# Side-chain replacements in a nanobody against a Mammaliicoccus DUF4440 protein

The target was the DUF4440 domain-containing protein from Mammaliicoccus.

Target sequence: MPTIKKEKTMIAREFINFGLEKNIKNLITHAISGEYRENAIIHFNSDGIPIVSENVRTYHMYKVEIEEPITERTNLDTLIEVRESGTVHIHYDTSIREEERDSTVEFHTLIEGKLVLIWDREEGLVE

Starting nanobody, numbered sequentially rather than by an antibody scheme: EVQLLESGGGEVQPGGSLRLSCAASGFTLSSYLMSWYRQAPGKQREWVSIIVLGGFTLYAESVKGRFTISRDNAKNTLYLQMSSLRAEDTAVYYCARSPRISVNIEDEGDYDYWGQGTLVTVKP

Every structure and every effect on binding described here was predicted by computation, not measured.

## 1. Ser102 to Tyr and Ile105 to Asn

In the binder's CDR3, Ser102, which lay against target Thr29, became Tyr, and Ile105, which paired backbones with target Asn26, became Asn. The variant was predicted to bind far worse than its parent, the starting design. It could not be placed reliably on the target, so no contacts explained the loss.

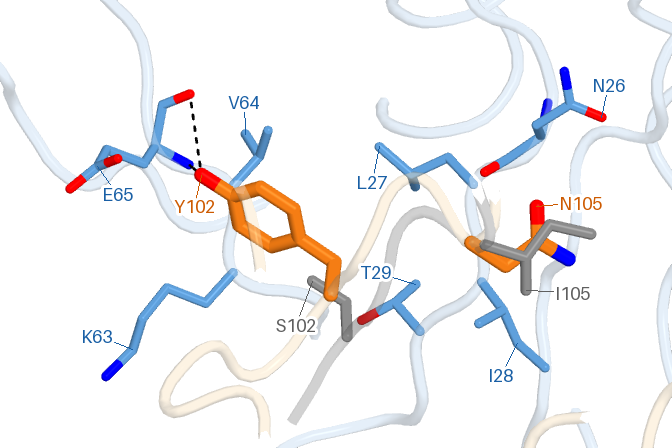
Ser102 to Tyr and Ile105 to Asn, with old side chains gray, new ones orange, and target residues including Asn26 and Thr29 blue. Only one of the repeated predictions is pictured each time, with dashes for its possible hydrogen bonds; the text counts only contacts that most of the models share.

## 2. Val52 to Ser and Ile101 to Phe

Ser replaced Val52 in CDR2, which touched target Ile41, and Phe replaced Ile101 in CDR3, which rested on target His30 and Ile32. Predicted binding improved, and this variant became the parent. Ser52 hydrogen-bonded to the backbone of target Glu38, while Phe101 kept the earlier packing and added a backbone bond with His30. Either replacement could have supplied the gain.

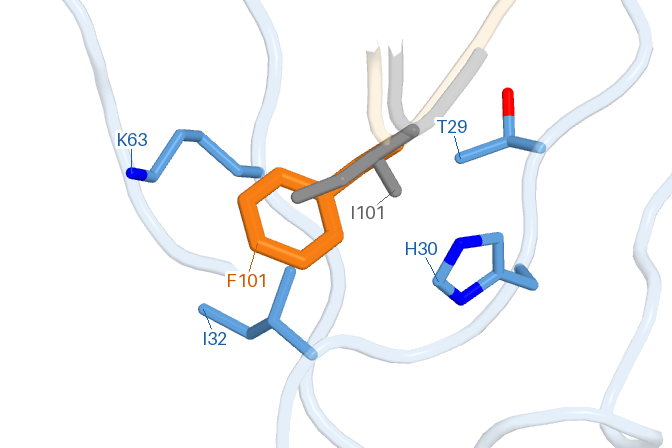
Ile101 to Phe, beside target Thr29, His30, Ile32 and Lys63.

## 3. Phe101 to Tyr and Ser102 to Ala

Binder Phe101, lying on target His30 and Ile32, became Tyr, and Ser102, beside target Thr29, became Ala. The variant was predicted to bind about as well as the parent, which was retained. Tyr101 reproduced the Phe contacts and Ala102 added target Leu27, although binder Ile105 lost target Ile28. The ring apparently had room for a hydroxyl.

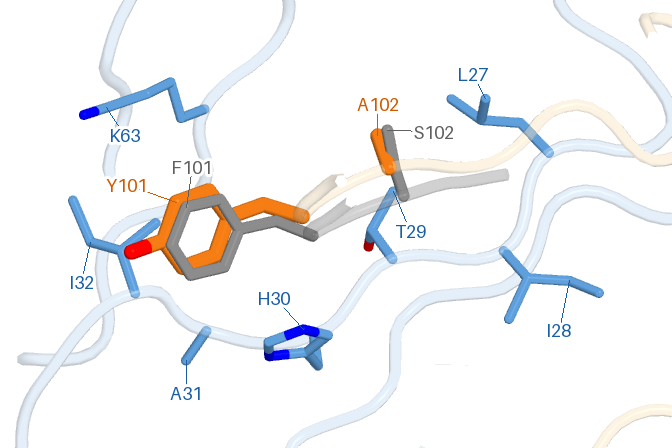
Phe101 to Tyr and Ser102 to Ala, near target Leu27, Thr29, His30 and Ile32.

## 4. Gly54 to Asn

Gly54 in CDR2, whose backbone hydrogen-bonded to target Asn39, was changed to Asn. This single replacement made predicted binding far worse. Asn54 still bonded to Asn39 and packed against it, while target His30 lost its packing with binder Phe101 and met Ser52. These shifts hardly explained so large a loss; the added side chain may have strained the loop.

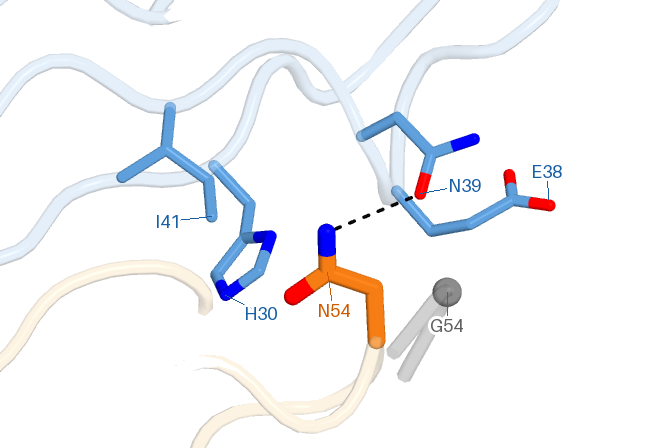
Gly54 to Asn, with target His30, Glu38, Asn39 and Ile41.

## 5. Leu58 to Ile

Leu58 in CDR2, seated against target Ile28 and His43, was exchanged for Ile. The variant was predicted to bind better and was carried forward. Ile58 touched the same residues; elsewhere, binder Ser52 gained a hydrogen bond to target Asn39, and Ile105 lost target Ile28. Branching nearer the backbone may have suited this strand in this parent, though the contacts offered no clear cause.

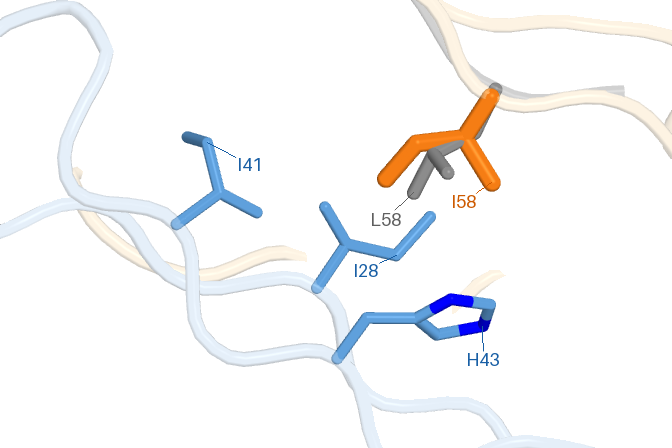
Leu58 to Ile, facing target Ile28, Ile41 and His43.

## 6. Ser52 to Phe and Glu106 to Tyr

Binder Ser52, hydrogen-bonded to target Glu38 and Asn39, became Phe, while Glu106 in CDR3, bonded to target Asn26, became Tyr. Binding was predicted to be far worse, and no dependable complex emerged. A phenyl ring may have been too bulky for the space around Ser52, but Tyr106 could also have contributed.

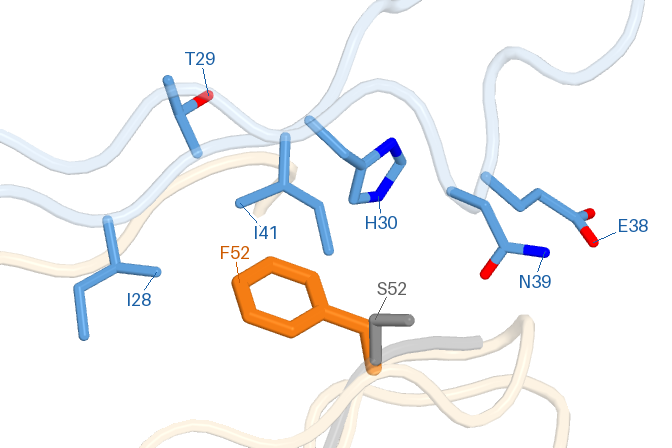
Ser52 to Phe, among target His30, Glu38, Asn39 and Ile41.

## 7. Gly54 to Tyr and Ile105 to Asn

Tyr took the place of binder Gly54, whose backbone bonded to target Asn39, and Asn that of Ile105, which lay along target Asn26. The variant was predicted to bind far worse, with no trustworthy placement. Both replacements were suspect, since position 54 had already fared poorly with a smaller side chain and Asn105 had featured in variant 1.

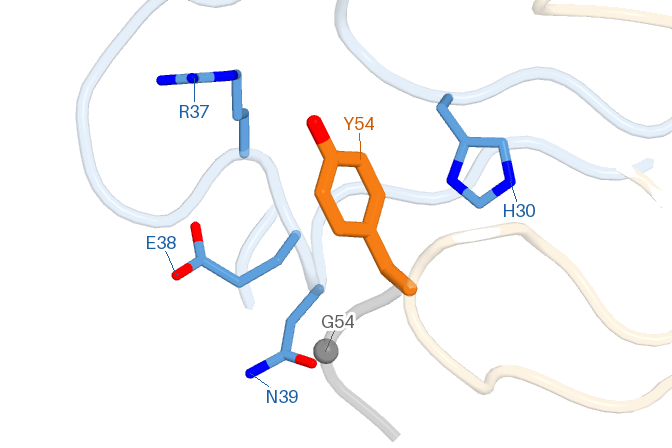
Gly54 to Tyr, near target His30, Arg37, Glu38 and Asn39.

## 8. Phe101 to Arg

Binder Phe101, which covered target His30 and Ile32, was replaced by Arg. The result was predicted to bind worse than the parent. Arg101 held on to His30, bonded to the backbone of target Ala31 and formed a salt bridge with Glu38, but it left Ile32 and approached the target's positive Arg37. Repulsion and lost hydrophobic packing probably outweighed the new polar contacts.

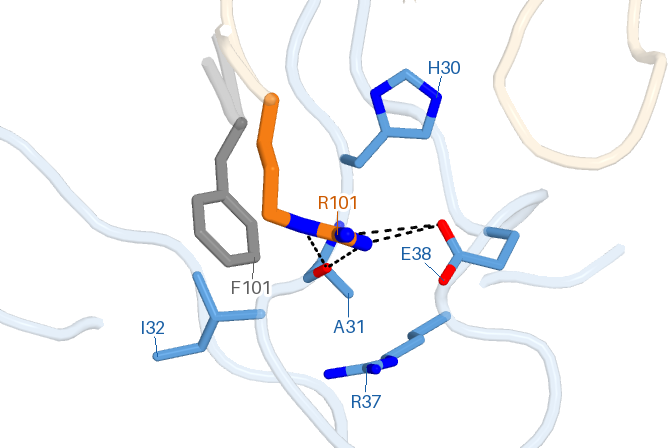
Phe101 to Arg, with target His30, Ile32, Arg37 and Glu38.

## 9. Leu53 to Arg and Ser102 to Pro

Leu53 in CDR2, touching target His30 and Glu38, became Arg, and binder Ser102, hydrogen-bonded to target Thr29, became Pro. Predicted binding fell sharply. Arg53 lost His30 and met Glu38 without forming a salt bridge; Pro102 touched target Leu27, Thr29 and Lys63 but lacked the hydrogen bond. Binder Ser52 also lost its bond to Glu38. Disturbed CDR2 packing or a constrained CDR3 backbone could have been responsible.

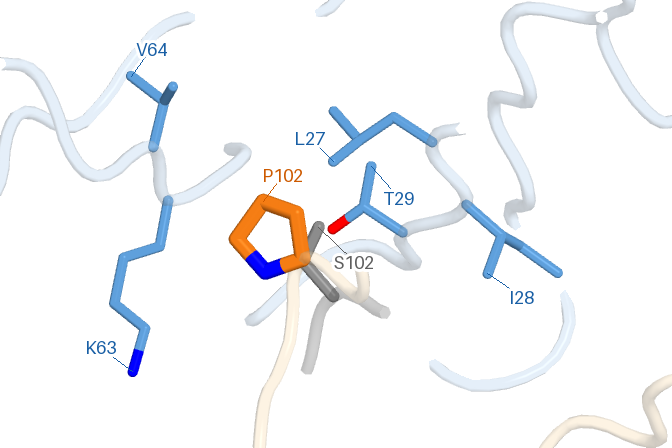
Ser102 to Pro, beside target Leu27, Thr29 and Lys63.

## 10. Gly54 to Tyr and Ser102 to Arg

Binder Gly54 and Ser102, hydrogen-bonded to target Asn39 and Thr29 respectively, became Tyr and Arg. This pair was predicted to bind far worse, and its position on the target was unresolved. The result fitted a size limit at position 54, although Arg102 might also have been repelled by nearby target Lys63.

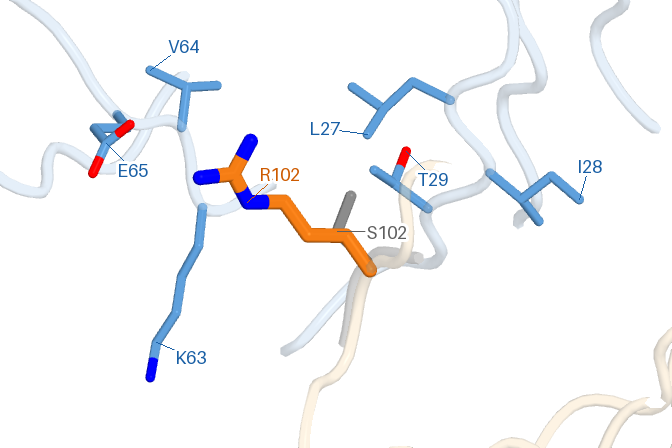
Ser102 to Arg, near target Thr29, Lys63 and Glu65.

## 11. Phe101 to Tyr and Val103 to Trp

In CDR3, Phe101, on target His30 and Ile32, became Tyr, and Val103, which paired backbones with target Ile28, became Trp. The prediction was for far worse binding, without a credible bound structure. Because Tyr101 had been tolerated in variant 3, the likelier cause was Trp103, whose bulk may have hindered the close approach of the backbones.

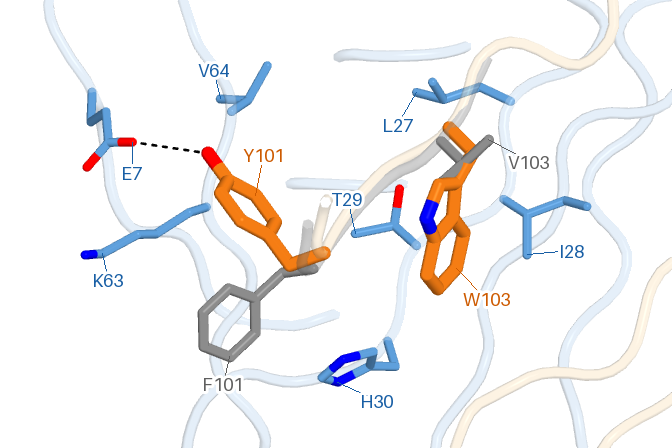
Phe101 to Tyr and Val103 to Trp, along target Leu27, Ile28, Thr29 and His30.

## 12. Ser52 to Thr

Binder Ser52, bonded to target Asn39 and the Glu38 backbone, was changed to Thr. Predicted binding was essentially unchanged, and Ser was kept. Thr52 gave up those bonds for contact with target Ile41, and the backbones of binder Gly54 and Phe56 released Asn39. Either the added packing compensated, or these bonds contributed little.

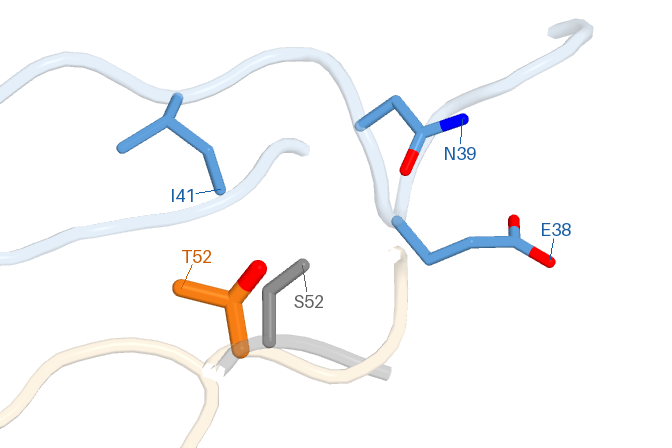
Ser52 to Thr, with target Glu38, Asn39 and Ile41.

## 13. Leu33 to Tyr and Ile105 to Trp

Leu33 in CDR1, which touched target His30, became Tyr, and Ile105 in CDR3, which contacted only target Asn26, became Trp. The variant was predicted to bind better and became the parent. Tyr33 lay against target Ile28 and His30 and hydrogen-bonded to the latter. Trp105 preserved the backbone bond with Asn26 and extended over target Leu27, Ile28, His43 and Asn45. Broader aromatic coverage plausibly outweighed the loss of binder Ser52's hydrogen bonds, though neither replacement was tested alone.

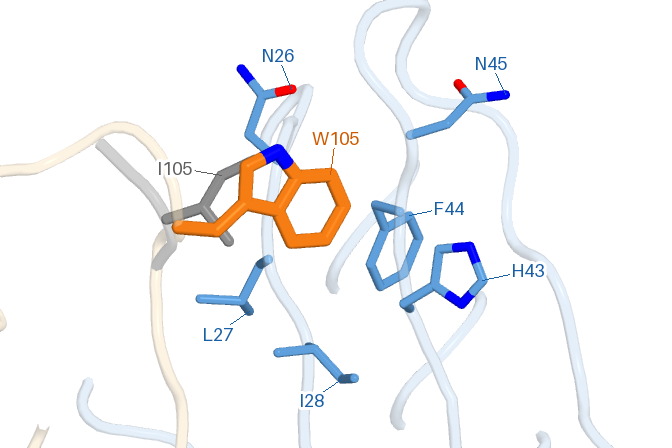
Ile105 to Trp, against target Asn26, Leu27, Ile28, His43 and Asn45.

## 14. Val103 to Ala and Glu106 to Pro

Ala replaced binder Val103, the backbone partner of target Ile28, and Pro replaced Glu106, which leaned on target Asn26. Binding was predicted to be worse. Both positions kept their contacts, but binder Phe101 lost its packing on target His30, Ala31 and Ile32, despite gaining a backbone bond to His30. One or both replacements may have shifted CDR3.

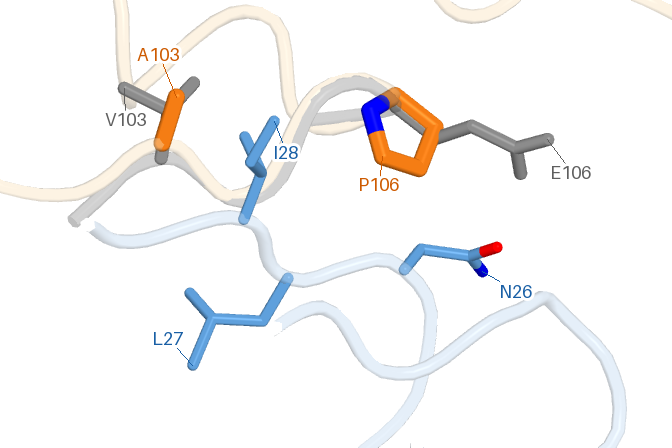
Val103 to Ala and Glu106 to Pro, beside target Asn26, Leu27 and Ile28.

## 15. Val103 to Trp and Glu106 to Ser

Binder Val103, paired with target Ile28, became Trp, and Glu106, against target Asn26, became Ser. The variant was predicted to bind far worse. Ser106 still touched Asn26, but Trp103 lost the backbone bond and only grazed the strand, while binder Phe101 and Ser102 lost their bonds to target Thr29. Together with variant 11, this suggested that Trp103 disrupted the strand pairing.

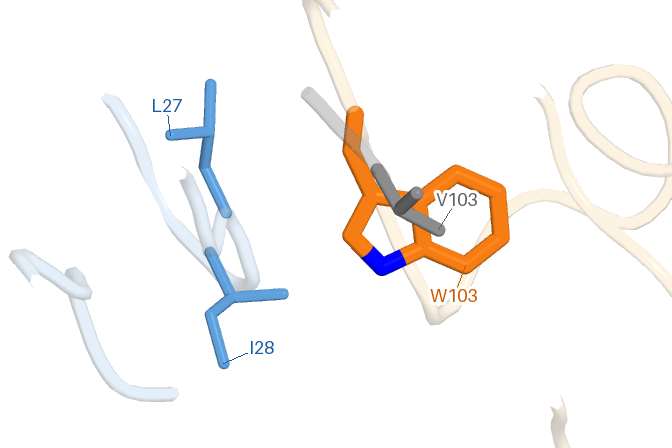
Val103 to Trp, next to target Leu27 and Ile28.

## 16. Gly54 to Ser and Phe101 to Ile

Binder Gly54, now only brushing target Glu38 and Asn39, became Ser, and Phe101, against target His30, Ala31, Ile32 and Lys63, became Ile. Predicted binding stayed level, and the parent stood. Ser54 packed against both neighbors and bonded to the Glu38 backbone; Ile101 retained His30 and Ile32 but lost Ala31 and Lys63. Both replacements may have been harmless, or their effects may have cancelled.

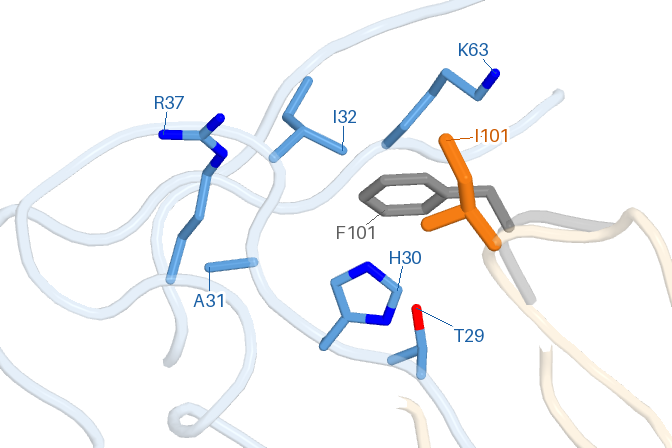
Phe101 to Ile, with target His30, Ala31, Ile32 and Lys63.

## 17. Ile58 to Leu and Trp105 to Tyr

Binder Ile58, on target Ile28 and His43, returned to Leu, and Trp105, spanning target Asn26 to Ile28, His43 and Asn45, became Tyr. The variant was predicted to bind much like the parent and was not adopted. Leu58 kept the same partners, and Tyr105 held Asn26 to Ile28 without reaching His43 or Asn45. A smaller ring seemed sufficient, perhaps helped by a new contact between binder Phe56 and target Ile28.

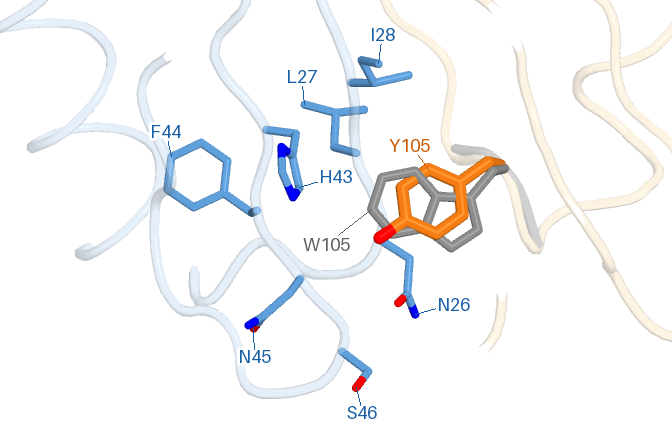
Trp105 to Tyr, near target Asn26, Leu27, Ile28, His43 and Asn45.

## 18. Ser102 to Val

Binder Ser102, hydrogen-bonded to target Thr29, was replaced by Val. No appreciable change in binding was predicted, so Ser remained. Val102 lost the bond but rested against target Leu27 and Thr29, apparently an even exchange.

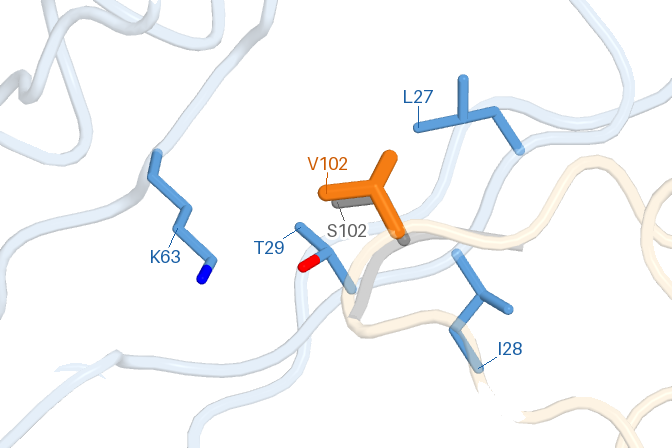
Ser102 to Val, beside target Leu27, Ile28, Thr29 and Lys63.

## The final design and what the predictions favored

Variant 13 was the best overall, carrying Leu33 to Tyr, Val52 to Ser, Leu58 to Ile, Ile101 to Phe and Ile105 to Trp. It was predicted to bind far better than the starting design, with moderate confidence in the modelled interface.

Final sequence: EVQLLESGGGEVQPGGSLRLSCAASGFTLSSYYMSWYRQAPGKQREWVSIISLGGFTIYAESVKGRFTISRDNAKNTLYLQMSSLRAEDTAVYYCARSPRFSVNWEDEGDYDYWGQGTLVTVKP

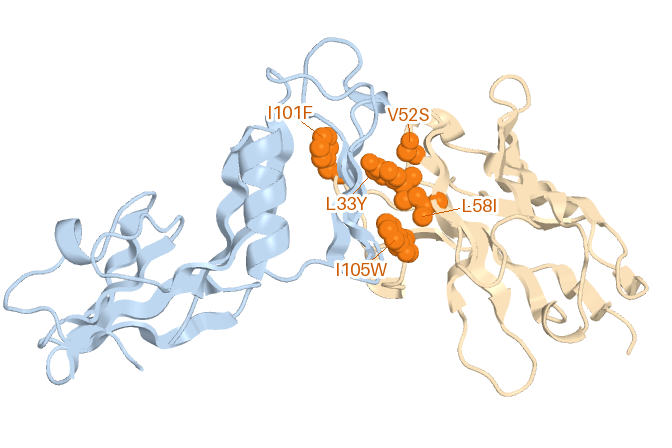
The final complex, with the target pale blue, the binder pale orange and side chains that differ from the start as orange spheres.

The predictions favored a CDR3 running along the target strand from Asn26 to His30, held by backbone hydrogen bonds from binder positions 101, 103 and 105. Position 101 suited a largely hydrophobic side chain on target His30 and Ile32: Phe, or Tyr or Ile in paired variants. Position 102 accepted compact Ser, Ala or Val, position 103 did best as Val, and the strongest predicted binders had Trp or Tyr at 105.

Beside this pairing, the favored design covered target Ile28, His30, Glu38, Ile41 and His43 with binder Tyr33, Leu53, Phe56 and Ile58, although Leu58 served comparably alongside Tyr105. Small residues suited the CDR2 turn: Ser or Thr at 52, and Gly or possibly Ser at 54.

The predictions argued directly against Asn54 and Arg101, whose new polar contacts did not ensure better binding. Trp103, Tyr54 and Asn105 each recurred in far worse pairs. Phe52, Arg53, Ala103, Tyr or Pro at 106, and Tyr, Arg or Pro at 102 also warranted caution, though each appeared only once and with another replacement.